# Notes on a nanobody against a DUF424 family protein

The target is a DUF424 family protein from a Candidatus Woesearchaeota archaeon. The binder is a nanobody, a single antibody domain that recognizes its target mainly through three loops, CDR1 to CDR3. All structures and outcomes here are computed: however plausible the binding effects look, they are predictions, not measurements.

Target sequence: MIFVKEHIHNNRKLLAICDGNLIGKIFEEGDKILNVSKNFYHGEPMFEKDILKLIEDNILLNIVGDESIKFALKNELIDKKGIIRIKNIPHAMLL

Starting design: QVQLVESGGGLVQAGGSLRLSCAASRSGSPLILIGWYRQAPGKQRELVADINSDGNTNYADSVKGRFTIARDNAKNTAYLQMNSLKPEDTAVYYCNAIYLPLGGRQLWGQGTQVTVSS

A model of the two together, with the target as the first chain:
């Protein structure tokens, strides 16, 4: 299940989009750390169609997990080139 | 770019107190979340406490009632008051922050040692 948490600061909106089973976990590989912080990623469970309703111009996206990344790729929200993997967990951002 | 600087670590006897601080190098930067993680030798890094820009806090069960996190948004600084310290609190404490302009990119400090002697 995909979880979405909205962050708004100084009129910028960011959606943290994450696979629910990853929330609260920390993945380390070499000097890279993927911290799936609960206070940042633990939003509301959301179906893909409803996530798309939240997408607007100038939105920032922060995406973690296979399900969430597949959703983002399918809907052309991110580029494959921007995906990194830490312990085989994919992460990408739309800036 | 934004850098995090921790301070306030050291050696203290069990039952004592320490106060950690974590400051961002730029004022006015929108840090969505600031917190501390700790790592003891041979252990995985674990959450201690964090606080978001709205003031919502999250604490590890092992520190609830003993540690208090607070932030000063004007200074982009967070403080961790650690009371009733126990030997099991011994670890390197790392500041972590999430920086909005880089899409919620995470920033990590260099770590500060906290040692609690029995």
């Amino acid at each position: 299940m995909i979880f979405v948490k909205e962050h708004i600061h100084n009129n910028r909106k960011l959606l943290a989009i994450c696979d629910g089973n990853l929330i609260g976990k920390i993945f380390e590989e070499g000097d890279k750390i993927l911290n799936v912080s609960k206070n940042f990623y633990h939003g509301e469970p959301m179906f893909e169609k409803d996530i798309l309703k939240l997408i607007e111009d100038n939105i920032l996206l922060n995406i973690v997990g296979d399900e969430s990344i597949k959703f983002a790729l399918k809907n052309e929200l991110i580029d494959k080139k921007g995906i990194i993997r830490i312990k085989n967990i994919p992460h990408a951002m739309l800036l | 770019q934004v850098q995090l600087v921790e301070s306030g670590g050291g050696l203290v006897q069990a039952g004592g107190s320490l106060r950690l601080s974590c400051a961002a190098s730029r004022s006015g930067s929108p840090l969505i979340l600031i917190g501390w993680y700790r790592q003891a030798p041979g252990k995985q890094r674990e959450l201690v406490a964090d606080i978001n820009s709205d003031g919502n806090t999250n604490y590890a069960d092992s520190v609830k009632g003993r540690f208090t996190i607070a932030r000063d948004n004007a200074k982009n600084t967070a403080y961790l008051q650690m009371n009733s310290l126990k030997p099991e609190d011994t670890a390197v404490y790392y500041c972590n922050a999430i920086y909005l302009p880089l899409g919620g990119r995470q920033l990590w400090g260099q770590g500060t040692q906290v040692t609690v002697s029995s």

Residue numbers run sequentially along each chain and do not follow an antibody numbering scheme.

In its modelled pose, the starting design sat across target strands and a short helical stretch, Lys38 to Tyr41. From CDR1, Pro30 lay against target His9, Ile32 against His7 and Phe40, and Leu33 against Asn39. From CDR2, Asp50 hydrogen-bonded to Asn39, as did the backbone of Asn56. CDR3 supplied Ile98 against Phe40, Leu100 among His9, Leu14 and Leu60, and backbone hydrogen bonds from Gly103 and Gly104 to Asn62. Binder residues Tyr37, Asn96, Gln106 and Trp108 gathered around target Asn35.

Each variant below was compared with the parent, meaning the best design so far. The starting design was the first parent, and a variant replaced the parent only if it was predicted to be better.

1. The first variant carried P30R in CDR1 and L102R in CDR3. Against the parent, it was predicted to be worse, so the parent stayed. Pro30 had rested on target His9, whereas Arg30 made only slight contact there. Residue 102 sat at the edge of target Met93 and Leu95 both before and after. One plausible reason is that positive charge was a poor match for a site that already holds Arg12 and Lys13, but the two edits were not separated.

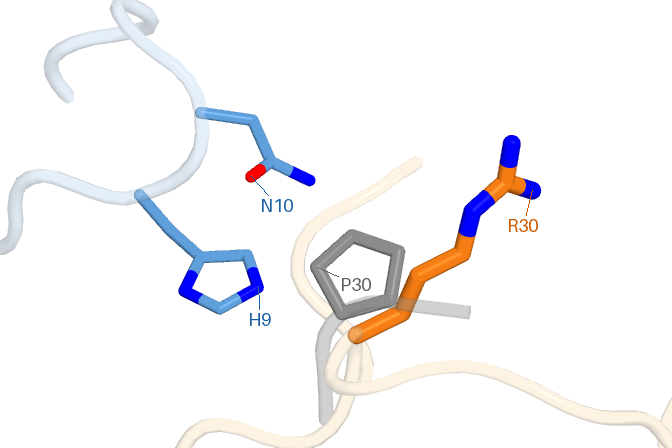
Close-up of P30R, with target residues His9 and Asn10 in blue, the old side chain in gray and the new one in orange. Only one of the repeated predictions is pictured each time, with dashes for its possible hydrogen bonds; only those that persist from model to model count as bonds in the text.

2. The next variant carried L33N in CDR1. When introduced into the parent, this edit had about no effect on predicted binding, and the parent was kept. Leu33 had lain against target Asn39, and Asn33 did the same. Nearby, binder Leu100 gained contact with His7 but lost Leu14, and Asp50 kept its hydrogen bond to Asn39 while losing its closer packing. Asn39 is itself polar, which may be why a polar side chain was tolerated opposite it.

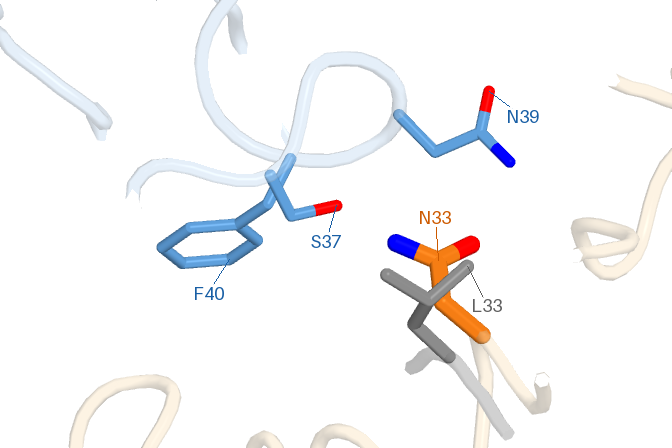
Close-up of L33N, with target residues Ser37, Asn39 and Phe40.

3. Here the edit was D50E in CDR2, which lengthens an acidic side chain without changing its charge. Per the model, it probably impaired recognition of the target, and the parent was unchanged. Glu50 kept both the hydrogen bond and the packing that Asp50 had made with target Asn39, and binder Arg45 even gained a salt bridge to target Glu28. The contacts therefore do not explain the loss. The extra length may have cost something they do not show.

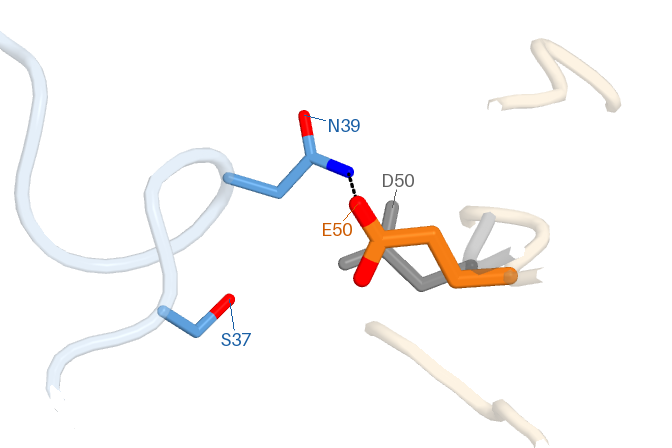
Close-up of D50E, with target residues Ser37 and Asn39.

4. The edit N52D, also in CDR2, swapped a neutral side chain for an acidic one of similar size. Against the parent, the variant was predicted to be far worse and was set aside. Asn52 had touched target Asn39 only lightly, so little direct contact was at stake. The model gave no reliable placement for the variant, so its contacts cannot be read and the reason remains open.

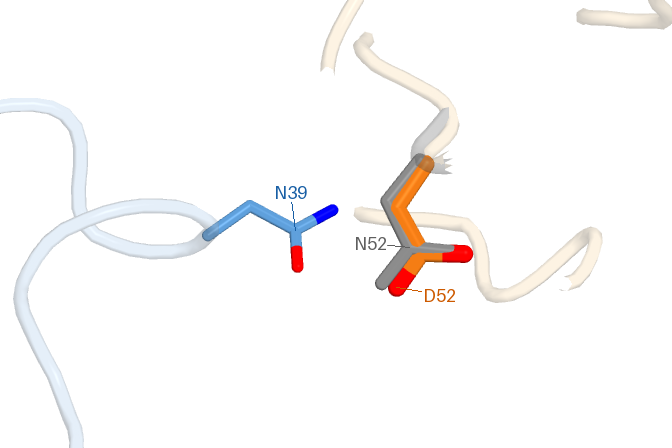
Close-up of N52D, with the variant laid onto the earlier design's pose and target residue Asn39 drawn.

5. This variant carried G103I in CDR3, placing a branched, greasy side chain where there had been none. Introduced into the parent, it strongly impaired predicted binding, and the parent stayed. The backbone of Gly103 had hydrogen-bonded to target Asn62. With Ile103 the model did not settle on a trustworthy pose, so whether that bond survived is unknown, and the contacts offer no explanation.

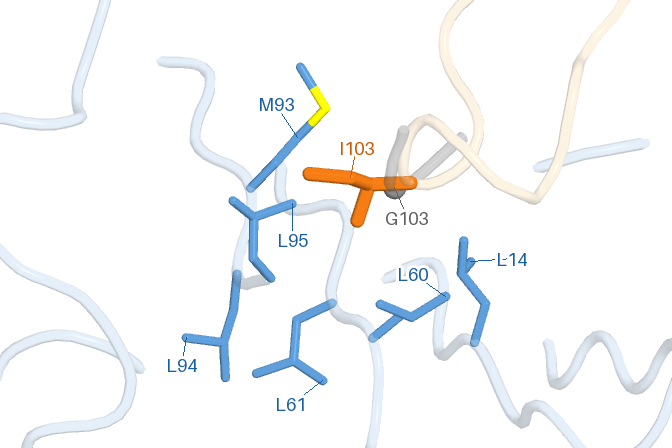
Close-up of G103I, with target residues Leu14, Leu60, Leu61, Met93, Leu94 and Leu95.

6. Two edits came together: L33Q in CDR1 and G103Y in CDR3. Per the model, the pair probably impaired recognition of the target, and the parent was retained. Gln33 gave up Leu33's contact with target Asn39 and hydrogen-bonded to Ser37 instead. Tyr103 kept the backbone hydrogen bond to Asn62 and added contacts with Leu60 and Leu95. Losing the Asn39 contact may have mattered, but the pair does not show which edit did the harm.

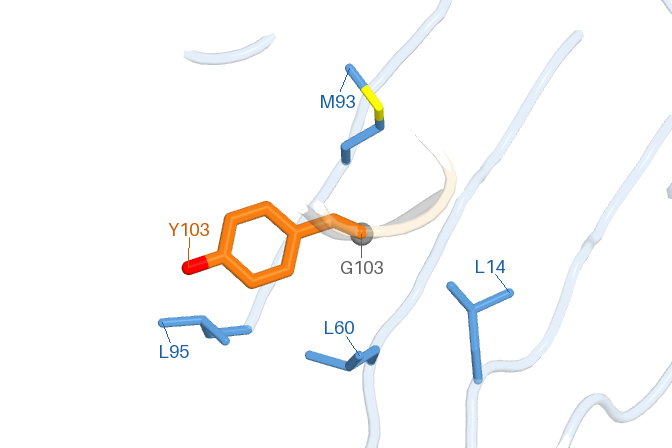
Close-up of G103Y, with target residues Leu14, Leu60, Met93 and Leu95.

7. Another CDR3 pair followed, I98M with G104R. Against the parent, it was predicted to be far worse, and the parent stayed. Ile98 had lain against target Phe40, and the backbone of Gly104 had hydrogen-bonded to Asn62. Neither new residue could be placed with confidence. Arginine brings both bulk and charge to a position that had no side chain, a possible cause, though I98M could equally be responsible.

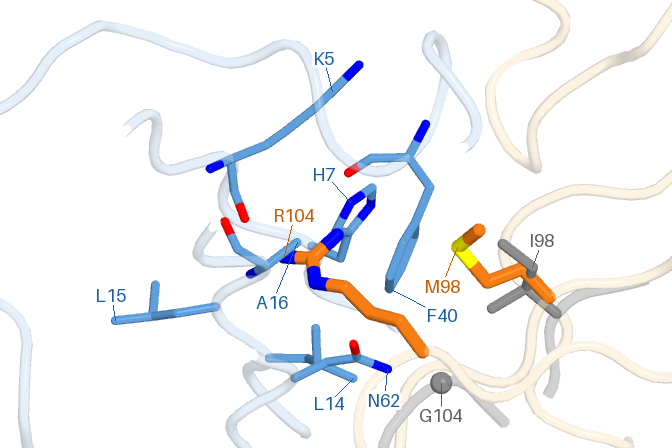
Close-up of G104R and I98M, with the variant laid onto the earlier design's pose and target residues including His7, Leu14, Phe40 and Asn62.

8. Position 33 was edited again, this time as L33F. Introduced into the parent, it impaired predicted binding, so the parent was kept. Phe33 left target Asn39 for Ser37 and Phe40. Binder Asn52 gained hydrogen bonds to Asn39, and Ile32 gained contact with His9, but Gly103 lost its bond to Asn62 and Gln106 lost a side-chain bond to Asn35. The likely reason is that the larger ring shifted the surroundings, costing more than it gained.

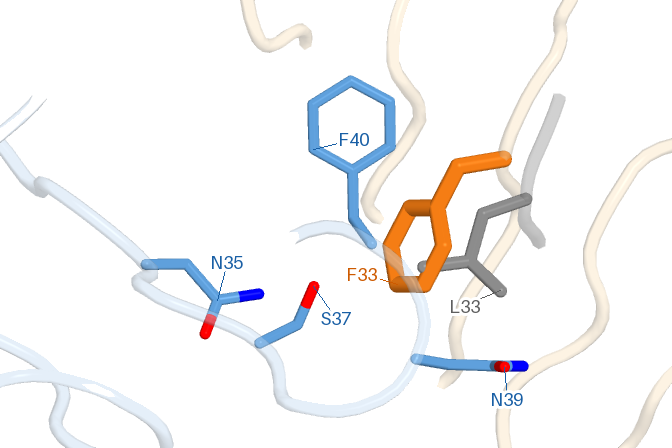
Close-up of L33F, with target residues Asn35, Ser37, Asn39 and Phe40.

9. This variant paired S53H in CDR2 with G103D in CDR3. Per the model, the two edits together probably impaired recognition of the target, and the parent did not change. His53 settled against target His9, which Ser53 had hardly reached, and Asn52 and Pro30 also gained contacts. Asp103, however, lost the backbone hydrogen bond to Asn62 and lay against Leu95. A charged side chain beside a greasy leucine is a poor match, which may explain the result, though S53H was not tested alone.

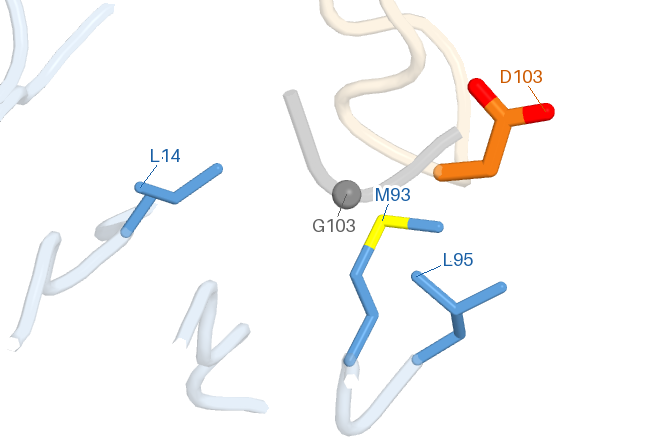
Close-up of G103D, with target residues Leu14, Met93 and Leu95.

10. The edit P30D put an acidic side chain in CDR1. Against the parent, it was predicted to be better, and the variant became the new parent. Pro30 had rested on target His9, whereas Asp30 hydrogen-bonded to the neighboring Asn10. Binder Ile32 also gained contact with His9, and Leu100 with Arg12. A plausible reason is that aspartate can hydrogen-bond through its side chain and proline cannot.

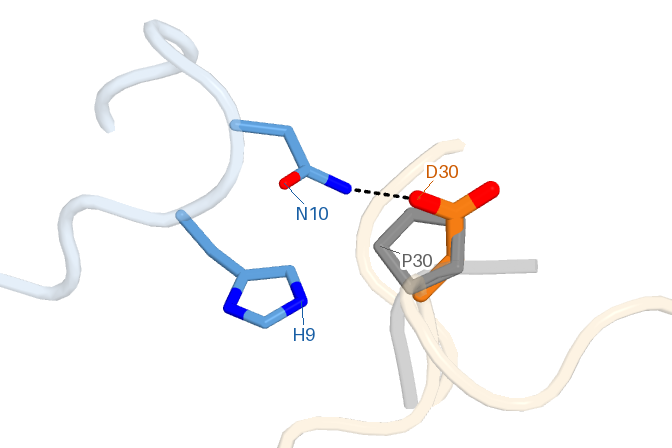
Close-up of P30D, with target residues His9 and Asn10.

11. Into the parent with Asp30 went I34M, at a CDR1 position that made no steady contact with the target. The edit improved predicted binding, and the variant became the parent. Met34 made no steady contact either, so the interface does not explain the gain. An indirect effect through the binder's own packing is possible, since both side chains are greasy but differ in shape.

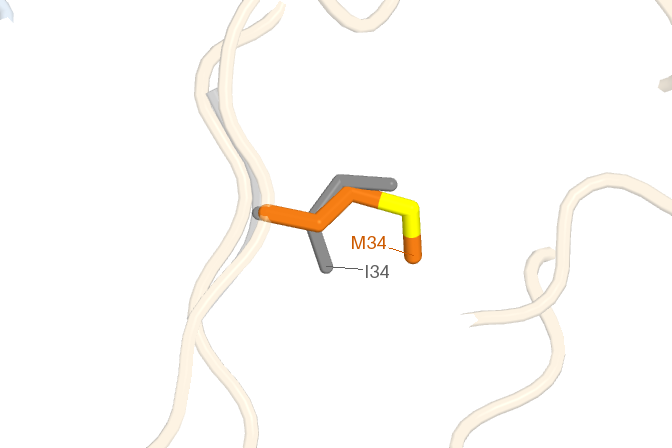
Close-up of I34M, where no target residue is close enough to be drawn.

12. The edit S29G removed a small polar side chain from CDR1. Per the model, it probably left recognition of the target intact. With no gain, the parent stayed. Residue 29 hydrogen-bonded to target His9 before and after the edit. That bond comes from the binder's backbone, which probably explains why the side chain could be spared.

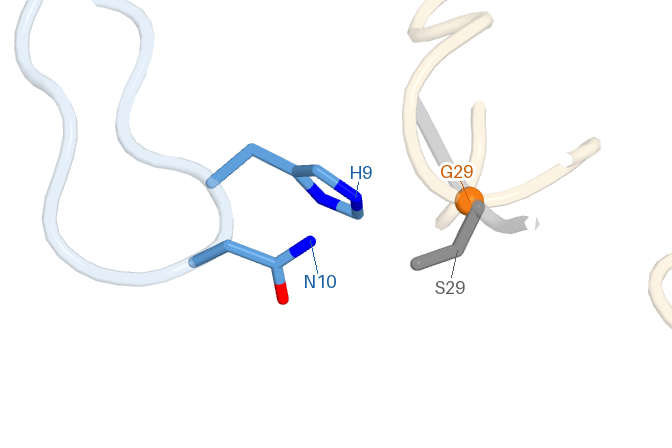
Close-up of S29G, with target residues His9 and Asn10.

13. I98L exchanged one greasy CDR3 side chain for another of the same size. Against the parent, it was predicted to be far worse, and the parent was kept. Both Ile98 and Leu98 lay against target Phe40, so the listed contacts do not account for so large a drop. Since size and polarity barely changed, the shape of the side chain may be what mattered.

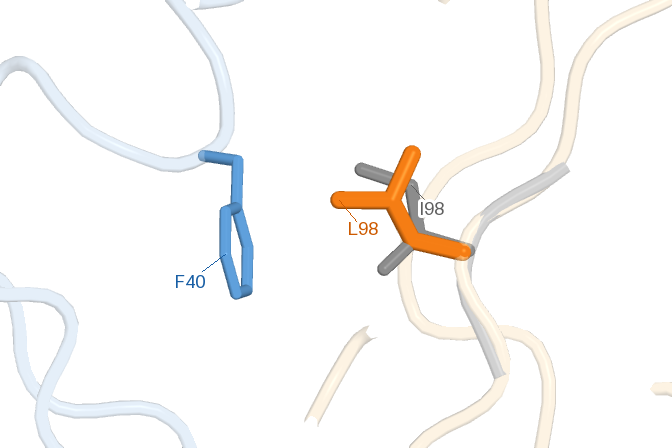
Close-up of I98L, with target residue Phe40.

14. Next came I98D together with L102A, both in CDR3. Introduced into the parent, the pair strongly impaired predicted binding, and the parent stayed. Asp98 made only marginal contact with target Ser37 and Phe40, where Ile98 had lain firmly against Phe40. Ala102 stayed at the fringe, as Leu102 had. Binder Ser29, Ile32 and Trp108 each lost a contact too. A charged side chain suits an aromatic ring poorly, a likely factor, although L102A was not isolated.

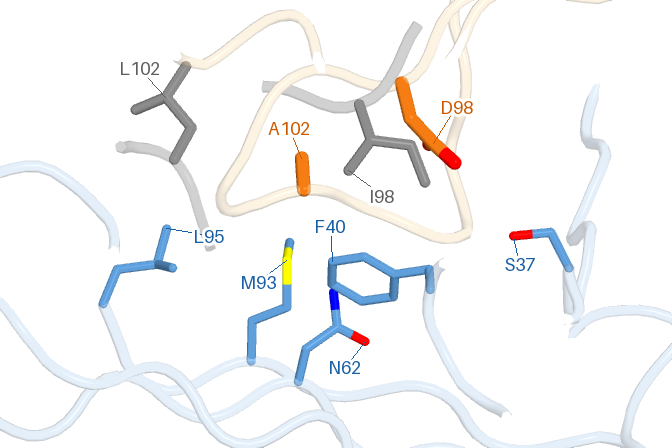
Close-up of I98D and L102A, with target residues Ser37, Phe40, Asn62, Met93 and Leu95.

15. The edit P101A trimmed a CDR3 residue at the margin of the interface. Per the model, it probably left recognition of the target intact, and the parent was retained. Pro101 had only grazed target Arg12 and Leu60, and Ala101 made no steady contact. Elsewhere, Asp30 lost its bond to Asn10 and Ile32 its contact with His9, while Ser29 and Leu100 gained contacts with His9 and Ile8. So little had depended on Pro101 that losing its side chain probably cost little.

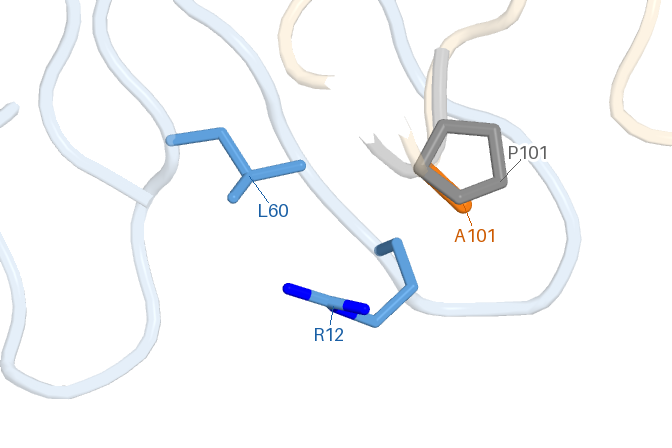
Close-up of P101A, with target residues Arg12 and Leu60.

16. This variant combined L33N in CDR1 with L100F in CDR3. Against the parent, it was predicted to be better, and it became the new parent. Asn33 still lay against target Asn39 and now hydrogen-bonded to it, as did binder Asn58. Leu100 had touched Arg12 and Leu14, whereas Phe100 reached His7, His9, Arg12, Leu14 and Leu60. Asp30's bond to Asn10 and Ile32's contact with His9 were lost. The wider reach of the aromatic ring is a likely reason, particularly as L33N alone had been about neutral in the first parent, but L100F was never tested by itself.

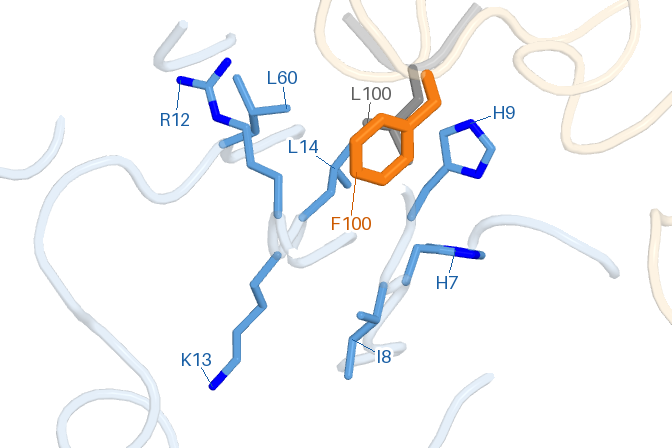
Close-up of L100F, with target residues His7, Ile8, His9, Arg12, Lys13, Leu14 and Leu60.

The last parent, carrying P30D, I34M, L33N and L100F, was the best design overall and was predicted to be far better than the starting design. In its confidently modelled interface, Asp30 hydrogen-bonded to target His9 rather than Asn10.

Final design: QVQLVESGGGLVQAGGSLRLSCAASRSGSDLINMGWYRQAPGKQRELVADINSDGNTNYADSVKGRFTIARDNAKNTAYLQMNSLKPEDTAVYYCNAIYFPLGGRQLWGQGTQVTVSS

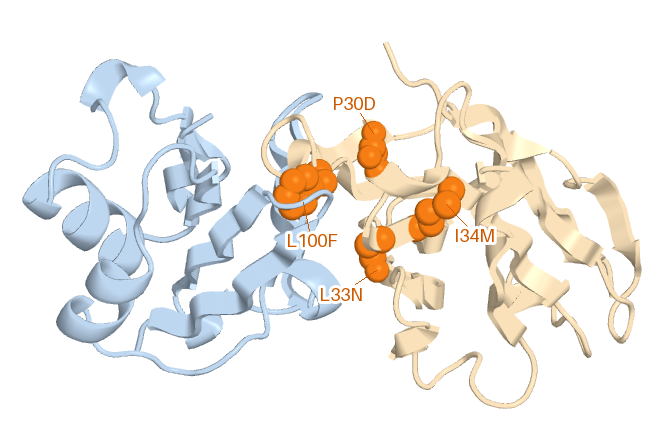
The whole final complex, with the target in pale blue, the binder in pale orange and the side chains that differ from the start as orange spheres.

## What this target wants from a binder

The predictions favor a binder that grips three areas. At target Phe40, they favor isoleucine at binder position 98: leucine alone was far worse, and methionine and aspartate fared as badly in paired variants. At Asn39, they favor aspartate at 50, asparagine at 52, and a side chain at 33 that stays on Asn39. Leucine and asparagine were about equal there, while phenylalanine was worse. Along His7, His9, Arg12, Leu14 and Leu60, a broad aromatic side chain at 100 looks favorable, with the caution that it arrived alongside L33N.

At position 30, aspartate was favored near His9 and Asn10, while arginine appeared only in a worse pair. Glycine is the safest choice at 103, where isoleucine alone was far worse and the tyrosine and aspartate pairs were also worse. Glycine at 104 is prudent too, though its one replacement came with I98M. Positions 29 and 101 tolerated trimming, and methionine at 34 helped without touching the target. Tyr37, Gln106 and Trp108, which surround Asn35, were never edited, so keeping them is sensible but untested.

The main things to avoid are charge against Phe40, added side chains at 103, and the assumption that a conservative swap is safe: D50E and I98L kept their main contacts and were still predicted to be worse.